Researcher: The target is a DNA-binding protein, and this antibody Fv covers the end of a helix, the loop that follows it and the C-terminal tail.

Target: MDDIFKKLSDWIREQIESVTNDIVRLKTEELNATLWTREEVCNKMNLSPTTFDNYYRYDPTFPKELPAKRWKKAEVLAWLNGNY

Starting antibody: VH: EVQLQESGPSLVKPSQTLSLTCSVTGDSVTSNSWSWIRKFPGNKLEYMGYITRNGSTTYHPSLKSRISITRDTSKNQYYLQLNSVTTEDTATYYCARLDGEYWGQGTSVTVSS VL: DIVLTQSPATLSVTPGDSVSLSCRASQSVDGGLHWYQQKSHESPRLLIKYATILMSGIPSRFSGSGSGTDFTLSINSVETEDFGMYFCQQLWDQPLTFGGGTKLEIK

Co-folded model of the target and the binder:
């Protein structure tokens, strides 16, 4: 009796974990595909463009600027969360 | 006020490990990013690497196989280890905050038999 | 590696002269460039961050200009305490690199 309930419980947990992993993967792919403009980065950081350029843009720990003045959204968010 | 002070040996034999300490006062080693920079005879400066607020490290590619930068938050210090030194590693070594505003006085290290 | 070429290698001037020191990058560093002064037996001192921003406590006779590949440090009316070495440093791309320096000396 306990074995059958445990098997069902394990199966339910595996299904929830699978769906959770799929959701995390899809959200991660969406985040990684998004590039921000300078204005979008400044808006997220609540900074003027001048302040961003004077204090953050050229900081070696800040996410690398990509061509056409773009930044990876995922990297900016990680930097803001203290991963720098 | 922020102050940095290098300490360590002034003479190291070839093939040994150079170990230097930077003692930080007036700031926390976890609140900023911290660098090691060296100046060779002849006034050439080399940016060796740095450790960031979260403990990640970035090293000069030519040194990557033999450099290590670490820190001790309880002592408010960070460290340089440079393995397998040669006479070409003879230089004045500086610790500095990554933003370049604060530097230690520098410590002269000679690598010689 | 981004190479920073400083010119001239040596600049001999009389106090009161105005001078310009050049730093040229082998590829664009946008605004990611610092200027340092280093006097004999001293540590480098940050004068100008990010090409144009004068650091607190640095005399206003110092100024920085330029973007991309061509950068200039200007000293208006050189004073005797200004003699020494000047280095530029780029922060745009790894590895971080320094220029070879300009020696400012009394004529």
């Amino acid at each position: 009796m306990d074995d059958i309930f445990k098997k069902l419980s394990d199966w339910i947990r595996e299904q929830i974990e699978s769906v959770t992993n799929d959701i995390v993967r899809l959200k991660t792919e969406e985040l990684n595909a998004t590039l921000w403009t300078r204005e979008e980065v400044c808006n997220k950081m609540n900074l003027s463009p001048t302040t961003f350029d004077n204090y953050y843009r050229y900081d070696p720990t800040f996410p690398k600027e990509l061509p056409a003045k773009r930044w990876k959204k995922a990297e900016v968010l990680a930097w803001l969360n203290g991963n720098y | 006020e922020v102050q940095l002070q290098e300490s360590g040996p002034s003479l190291v034999k070839p093939s040994q490990t150079l170990s230097l300490t930077c003692s930080v006062t007036g700031d926390s080693v976890t609140s900023n990013s911290w660098s090691w920079i060296r100046k060779f005879p002849g006034n050439k400066l080399e940016y060796m690497g740095y450790i960031t607020r979260n403990g990640s490290t970035t090293y000069h590619p030519s040194l990557k196989s033999r450099i290590s930068i670490t820190r001790d938050t309880s002592k408010n210090q960070y460290y340089l280890q440079l393995n397998s030194v040669t006479t070409e590693d003879t230089a004045t070594y500086y610790c500095a905050r990554l933003d370049g505003e604060y530097w230690g006085q520098g410590t002269s290290v000679t690598v010689s038999s | 590696d981004i190479v920073l070429t400083q010119s001239p290698a040596t600049l001999s001037v009389t106090p009161g002269d105005s001078v310009s020191l050049s730093c040229r990058a082998s590829q664009s560093v946008d605004g990611g460039l610092h200027w340092y002064q280093q006097k004999s037996h001293e540590s480098p001192r940050l004068l100008i961050k990010y090409a144009t921003i004068l650091m607190s406590g640095i005399p206003s006779r110092f100024s920085g200009s330029g973007s991309g590949t061509d950068f200039t440090l200007s000293i208006n009316s050189v004073e005797t305490e200004d003699f020494g070495m000047y280095f530029c440093q780029q922060l745009w791309d790894q590895p971080l690199t320094f220029g070879g320096g300009t020696k400012l000396e009394i004529k």

Numbering runs sequentially along each chain. What kind of evidence is there?

Modeller: Structures and binding outcomes alike are computed, with nothing measured. Each variant is compared with the working design, the best one up to that point.

Researcher: VL Tyr50, in CDR-L2, lies against target Asn54 and Tyr58 and hydrogen-bonds to the backbone of target Asp59. Does Y50V make the antibody stickier?

Modeller: Yes, it is predicted to be stickier, and Y50V enters the working design. Valine keeps only the contact with target Tyr58. The lost contacts don't explain a gain, but a compact side chain may fit here more easily than a ring.

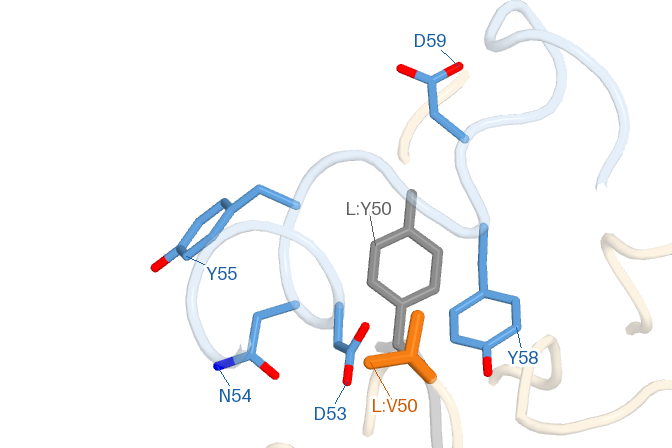
VL Y50V, with the old side chain gray, the new one orange, and target Asp53, Asn54, Tyr55, Tyr58 and Asp59 blue. In every panel, a dashed line is a polar contact in that particular model; the text goes by what most predictions agree on, which may be fewer bonds.

Researcher: VH Arg53, in CDR-H2, rests on target Tyr84 and hydrogen-bonds to it, while VL Gln94, in CDR-L3, grazes target Pro60. Is binding preserved, improved or reduced following VH R53N with VL Q94S?

Modeller: Reduced, in the prediction, so neither is kept. VH Asn53 still bonds to target Tyr84 but no longer rests on it, VL Ser94 has no lasting contact, and nearby CDR-H2 hydrogen bonds to the tail rearrange. Either mutation could be responsible.

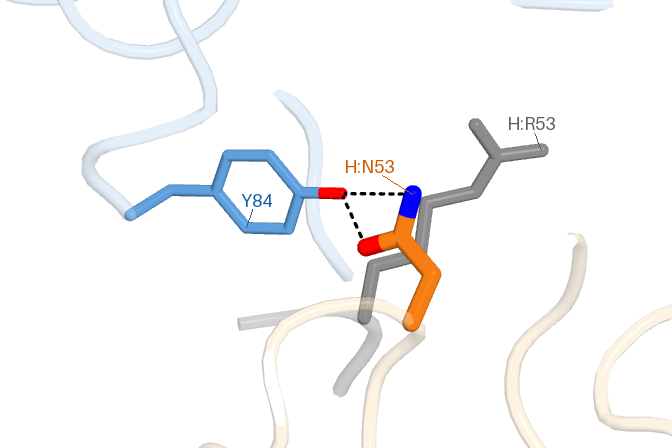
VH R53N beside target Tyr84.

Researcher: After VH R53W alone, replacing that arginine on target Tyr84, how well does the antibody bind?

Modeller: Probably less well, by the prediction, so arginine stays. Tryptophan lies against target Gly82 and Tyr84 without the hydrogen bond, and VH Asn54 loses its bond to the backbone of target Asn83. A bulky ring may be a poor substitute for polar contacts with the tail.

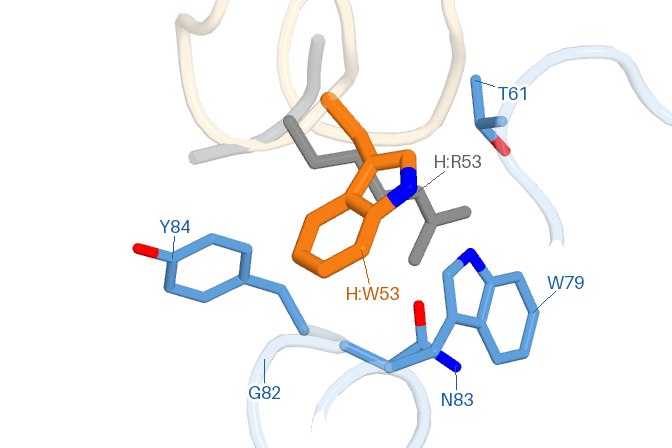
VH R53W with target Thr61, Trp79, Gly82, Asn83 and Tyr84.

Researcher: VL Val50 sits against target Tyr58. Does V50A make the antibody stickier?

Modeller: No, it is modelled as less sticky, and valine remains. Alanine only brushes target Asp53 and Tyr58, so a methyl group seems too short to support the ring.

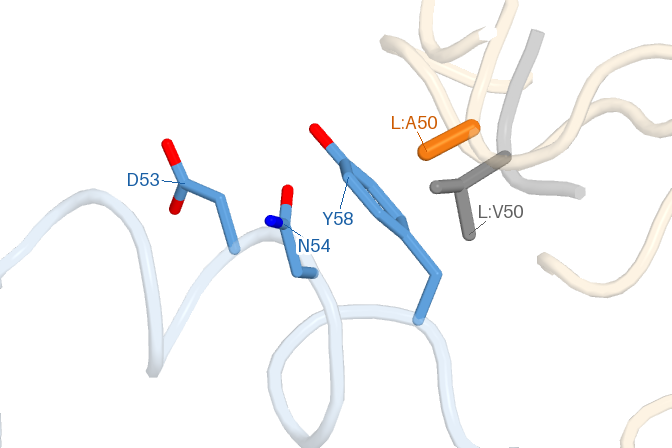
VL V50A with target Asp53, Asn54 and Tyr58.

Researcher: VL Asp30, in CDR-L1, forms a salt bridge with target Arg57, touches and hydrogen-bonds to target Tyr58, and lies near the like-charged target Glu65. Is binding preserved, improved or reduced following D30I?

Modeller: Predicted binding is reduced, and the mutation is dropped. Isoleucine still touches target Tyr58, but the salt bridge and hydrogen bond go, as does the bond from VH Asn54 to target Asn83. These polar surroundings probably suit a hydrocarbon poorly.

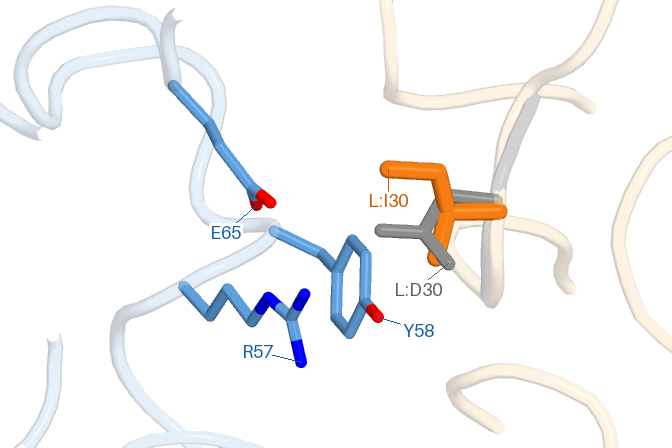
VL D30I with target Arg57, Tyr58 and Glu65.

Researcher: VL D30N keeps that aspartate's shape but removes the charge that pairs with target Arg57. How well does this variant bind?

Modeller: It is expected to bind about as well, so the working design keeps aspartate. Asparagine touches target Tyr58 and hydrogen-bonds to target Glu65. Taken with isoleucine, this suggests that hydrogen bonding matters more here than negative charge.

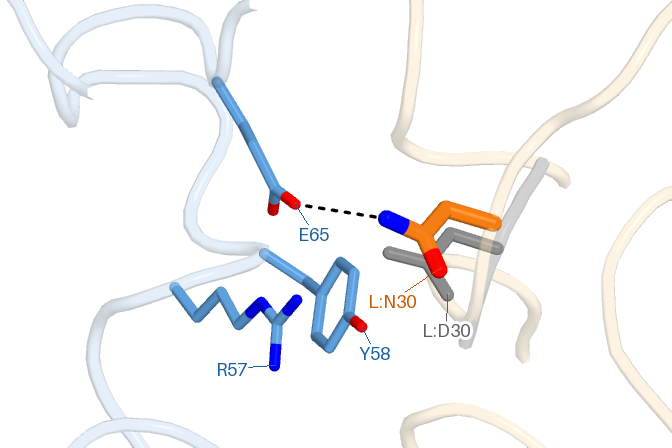
VL D30N with target Arg57, Tyr58 and Glu65.

Researcher: Back at VL Val50, against target Tyr58, does V50L make the antibody stickier?

Modeller: No, less sticky in the prediction, so valine stays. Leucine reaches target Asn54 as well as Tyr58, and VH gains contacts, but VL Ile53 loses its hold on target Asn54. With tyrosine, alanine and leucine all behind valine, the space seems to suit a small branched side chain.

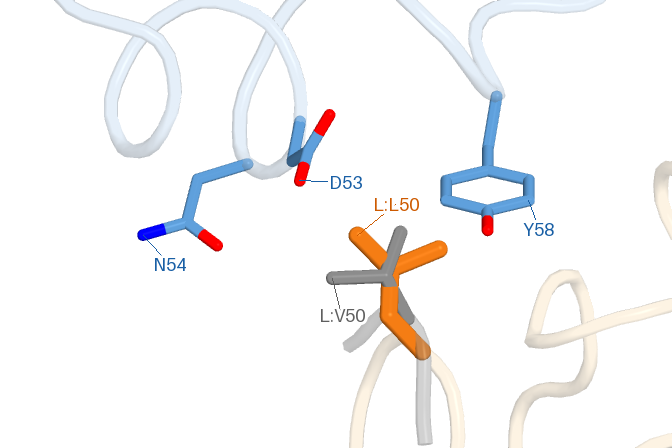
VL V50L with target Asp53, Asn54 and Tyr58.

Researcher: VH Leu98, in CDR-H3, leans on target Pro60, and the backbone of VL Gly31, in CDR-L1, hydrogen-bonds to target Tyr58. Is binding preserved, improved or reduced following VH L98V with VL G31K?

Modeller: Improved, as computed, and both join the working design. Valine stays on target Pro60, and lysine lies against target Tyr58 in place of the backbone bond. VH Tyr50 now meets target Thr61, VH Arg53 bonds to the backbone of target Trp79, and VL Asp30 loses its salt bridge. Lysine's long hydrocarbon stem may help cover the ring, or the smaller valine may let VH settle differently, but their effects can't be separated.

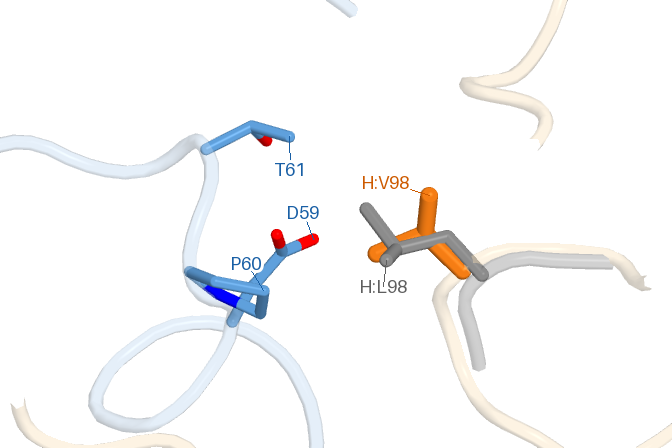
VH L98V with target Asp59, Pro60 and Thr61.

Researcher: VH Arg53 now hydrogen-bonds to the target backbone at Trp79 and Tyr84. After R53S, how well does the antibody bind?

Modeller: Probably about as well, the prediction says, and arginine is retained. Serine hydrogen-bonds to target Asn83 instead. In this working design, a small polar residue can apparently stand in by finding another partner on the tail.

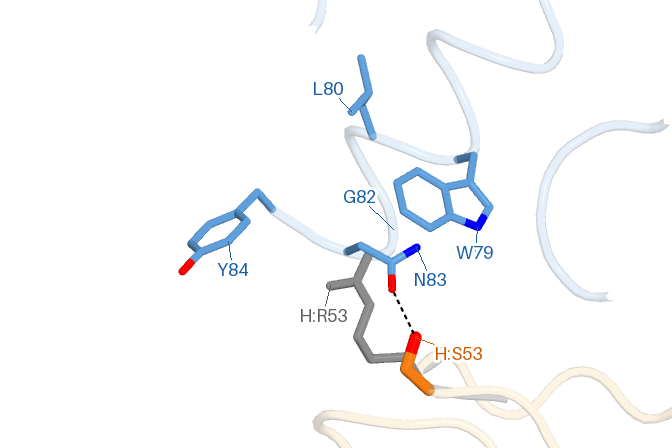
VH R53S with target Trp79, Leu80, Gly82, Asn83 and Tyr84.

Researcher: VH Thr52, in CDR-H2, only just reaches target Thr61. Does T52K make the antibody stickier?

Modeller: Yes, it is computed to be stickier, and T52K is carried forward. Lysine settles against target Thr61. No salt bridge appears, so the benefit may come from its longer reach.

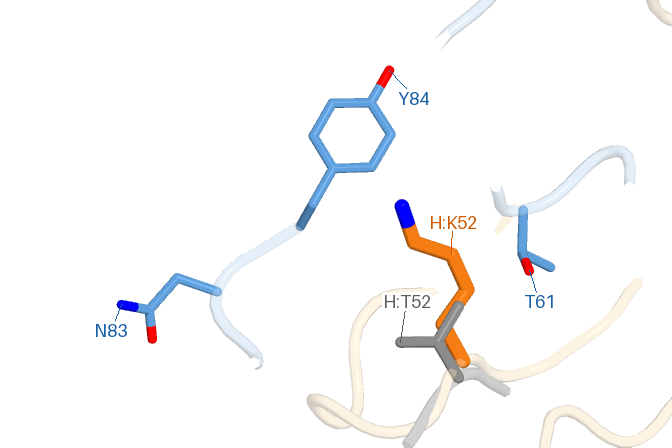
VH T52K with target Thr61, Asn83 and Tyr84.

Researcher: VL Leu91, in CDR-L3, presses against target Pro60. Is binding preserved, improved or reduced following L91Y?

Modeller: Predicted binding is greatly reduced, so leucine stays. Tyrosine touches target Tyr58 and Pro60, and other contacts appear on both antibody chains. Those additions don't explain the drop, though a large, polar-tipped ring may fit badly against this loop.

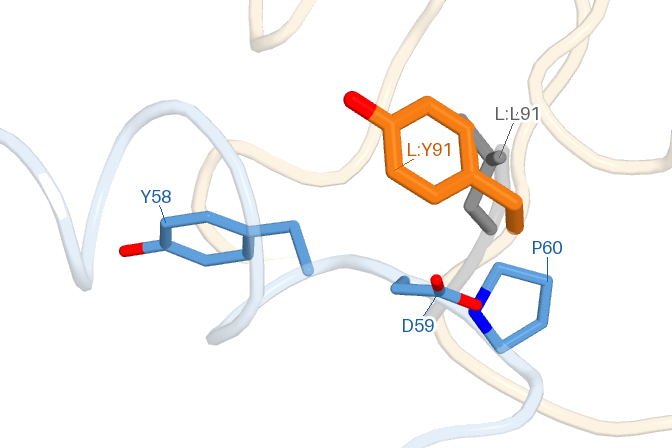
VL L91Y with target Tyr58, Asp59 and Pro60.

Researcher: Also in CDR-L3, VL Trp92 lies across target Tyr58 and Glu65, with a backbone hydrogen bond to target Lys64, and VL Leu96 touches target Pro60. After W92R with L96F, how well does the antibody bind?

Modeller: Far less well, according to the prediction, and neither is kept. Arginine forms a salt bridge with target Glu65, but gives up target Tyr58 and Lys64 and sits near the positive target Arg57. Phenylalanine stays on target Pro60. VH Tyr50 and Lys52 leave target Thr61, and VH Arg53 shifts from target Trp79 to Tyr84. Lost aromatic contact, repulsion or crowding at the proline could each contribute, so neither mutation can be singled out.

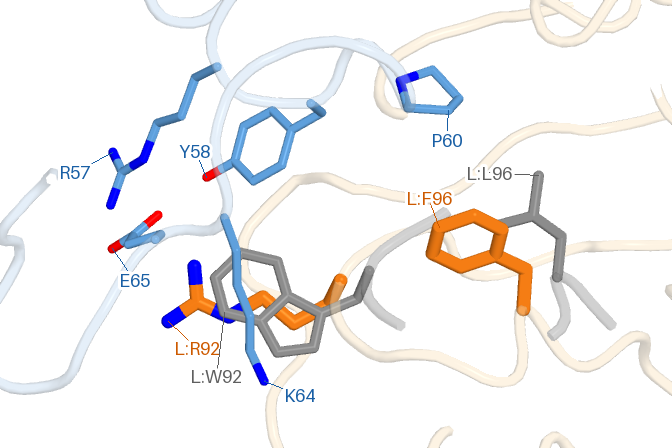
VL W92R and L96F with target Arg57, Tyr58, Pro60, Lys64 and Glu65.

Researcher: VL Asp93, in CDR-L3, has a salt bridge to target Lys64 in the starting design but now only skims it. Does D93E make the antibody stickier?

Modeller: No, it is modelled as about equally sticky, and aspartate remains. Glutamate is longer yet makes no stable target contact, which suggests that this charge pair contributes little.

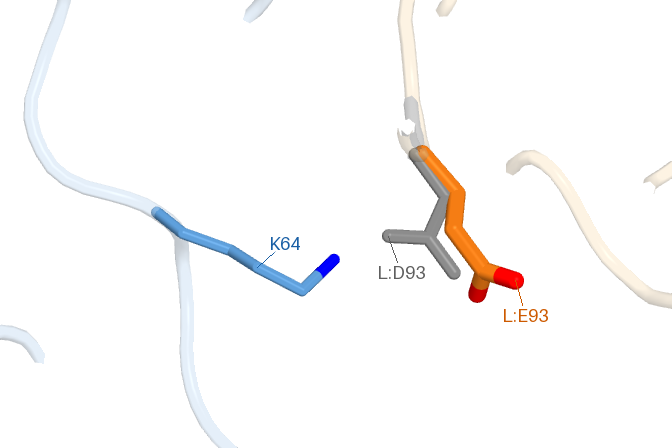
VL D93E beside target Lys64.

Researcher: VH Ser33, in CDR-H1, touches target Thr61. Is binding preserved, improved or reduced following S33N?

Modeller: Preserved, as predicted, leaving the working design unchanged. Asparagine keeps the contact and adds a hydrogen bond to target Thr61, while VH Arg53 lets go of target Trp79. The gain and loss may cancel.

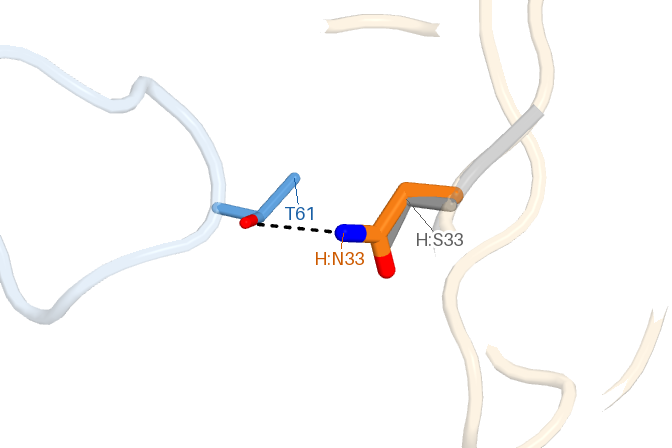
VH S33N beside target Thr61.

Researcher: In CDR-H2, VH Tyr50 rests on target Thr61, and VH Asn54 hydrogen-bonds to the backbone of target Tyr84. After VH Y50F with N54P, how well does the antibody bind?

Modeller: It is expected to bind about as well, and neither is adopted. Phenylalanine stays on target Thr61, and proline trades the hydrogen bond for close contact with target Asn83 and Tyr84. VH Lys52 also reaches target Tyr84, and VH Val98 reaches target Thr61. The hydroxyl and amide seem dispensable, although the mutations could offset each other.

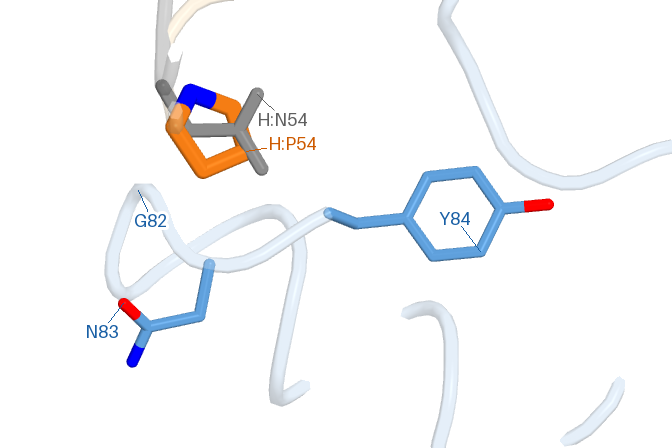
VH N54P with target Gly82, Asn83 and Tyr84.

Researcher: Which design is best overall?

Modeller: The one with VL Y50V and G31K plus VH T52K and L98V. It is predicted to bind far better than the start, with moderate confidence in the modelled interface.

Final antibody: VH: EVQLQESGPSLVKPSQTLSLTCSVTGDSVTSNSWSWIRKFPGNKLEYMGYIKRNGSTTYHPSLKSRISITRDTSKNQYYLQLNSVTTEDTATYYCARVDGEYWGQGTSVTVSS VL: DIVLTQSPATLSVTPGDSVSLSCRASQSVDKGLHWYQQKSHESPRLLIKVATILMSGIPSRFSGSGSGTDFTLSINSVETEDFGMYFCQQLWDQPLTFGGGTKLEIK

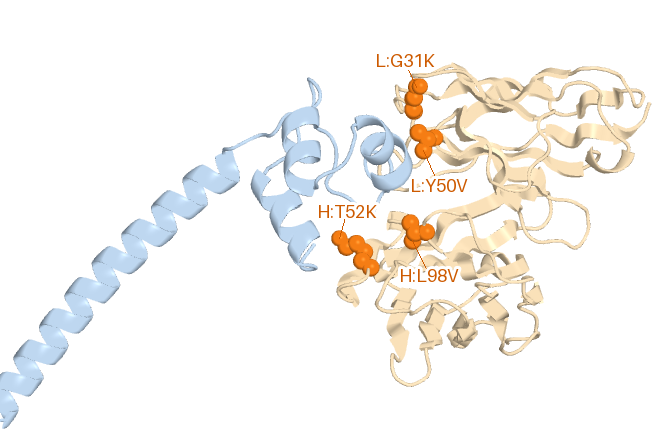
The final complex, with the target pale blue, the antibody pale orange and the side chains that differ from the start as orange spheres.

Researcher: What does this target want from a binder?

Modeller: The predictions favor well-fitted cover over target Tyr58, Pro60 and Thr61. VL Asp30, Lys31, Val50 and Trp92 surround the tyrosine, with a small branched residue preferred at VL 50 and a hydrogen-bonding one at VL 30. The aliphatic VL Leu91, VL Leu96 and VH Val98 hold the proline. VH Ser33, Tyr50 and Lys52 meet the threonine, where length at VH 52 seems to help. Contacts with the tail look more adaptable, and added contacts alone guarantee nothing.

The predictions disfavor shrinking or enlarging VL Val50, isoleucine at VL 30, tryptophan at VH 53 and, most strongly, tyrosine at VL 91 or the pairing of VL W92R with L96F.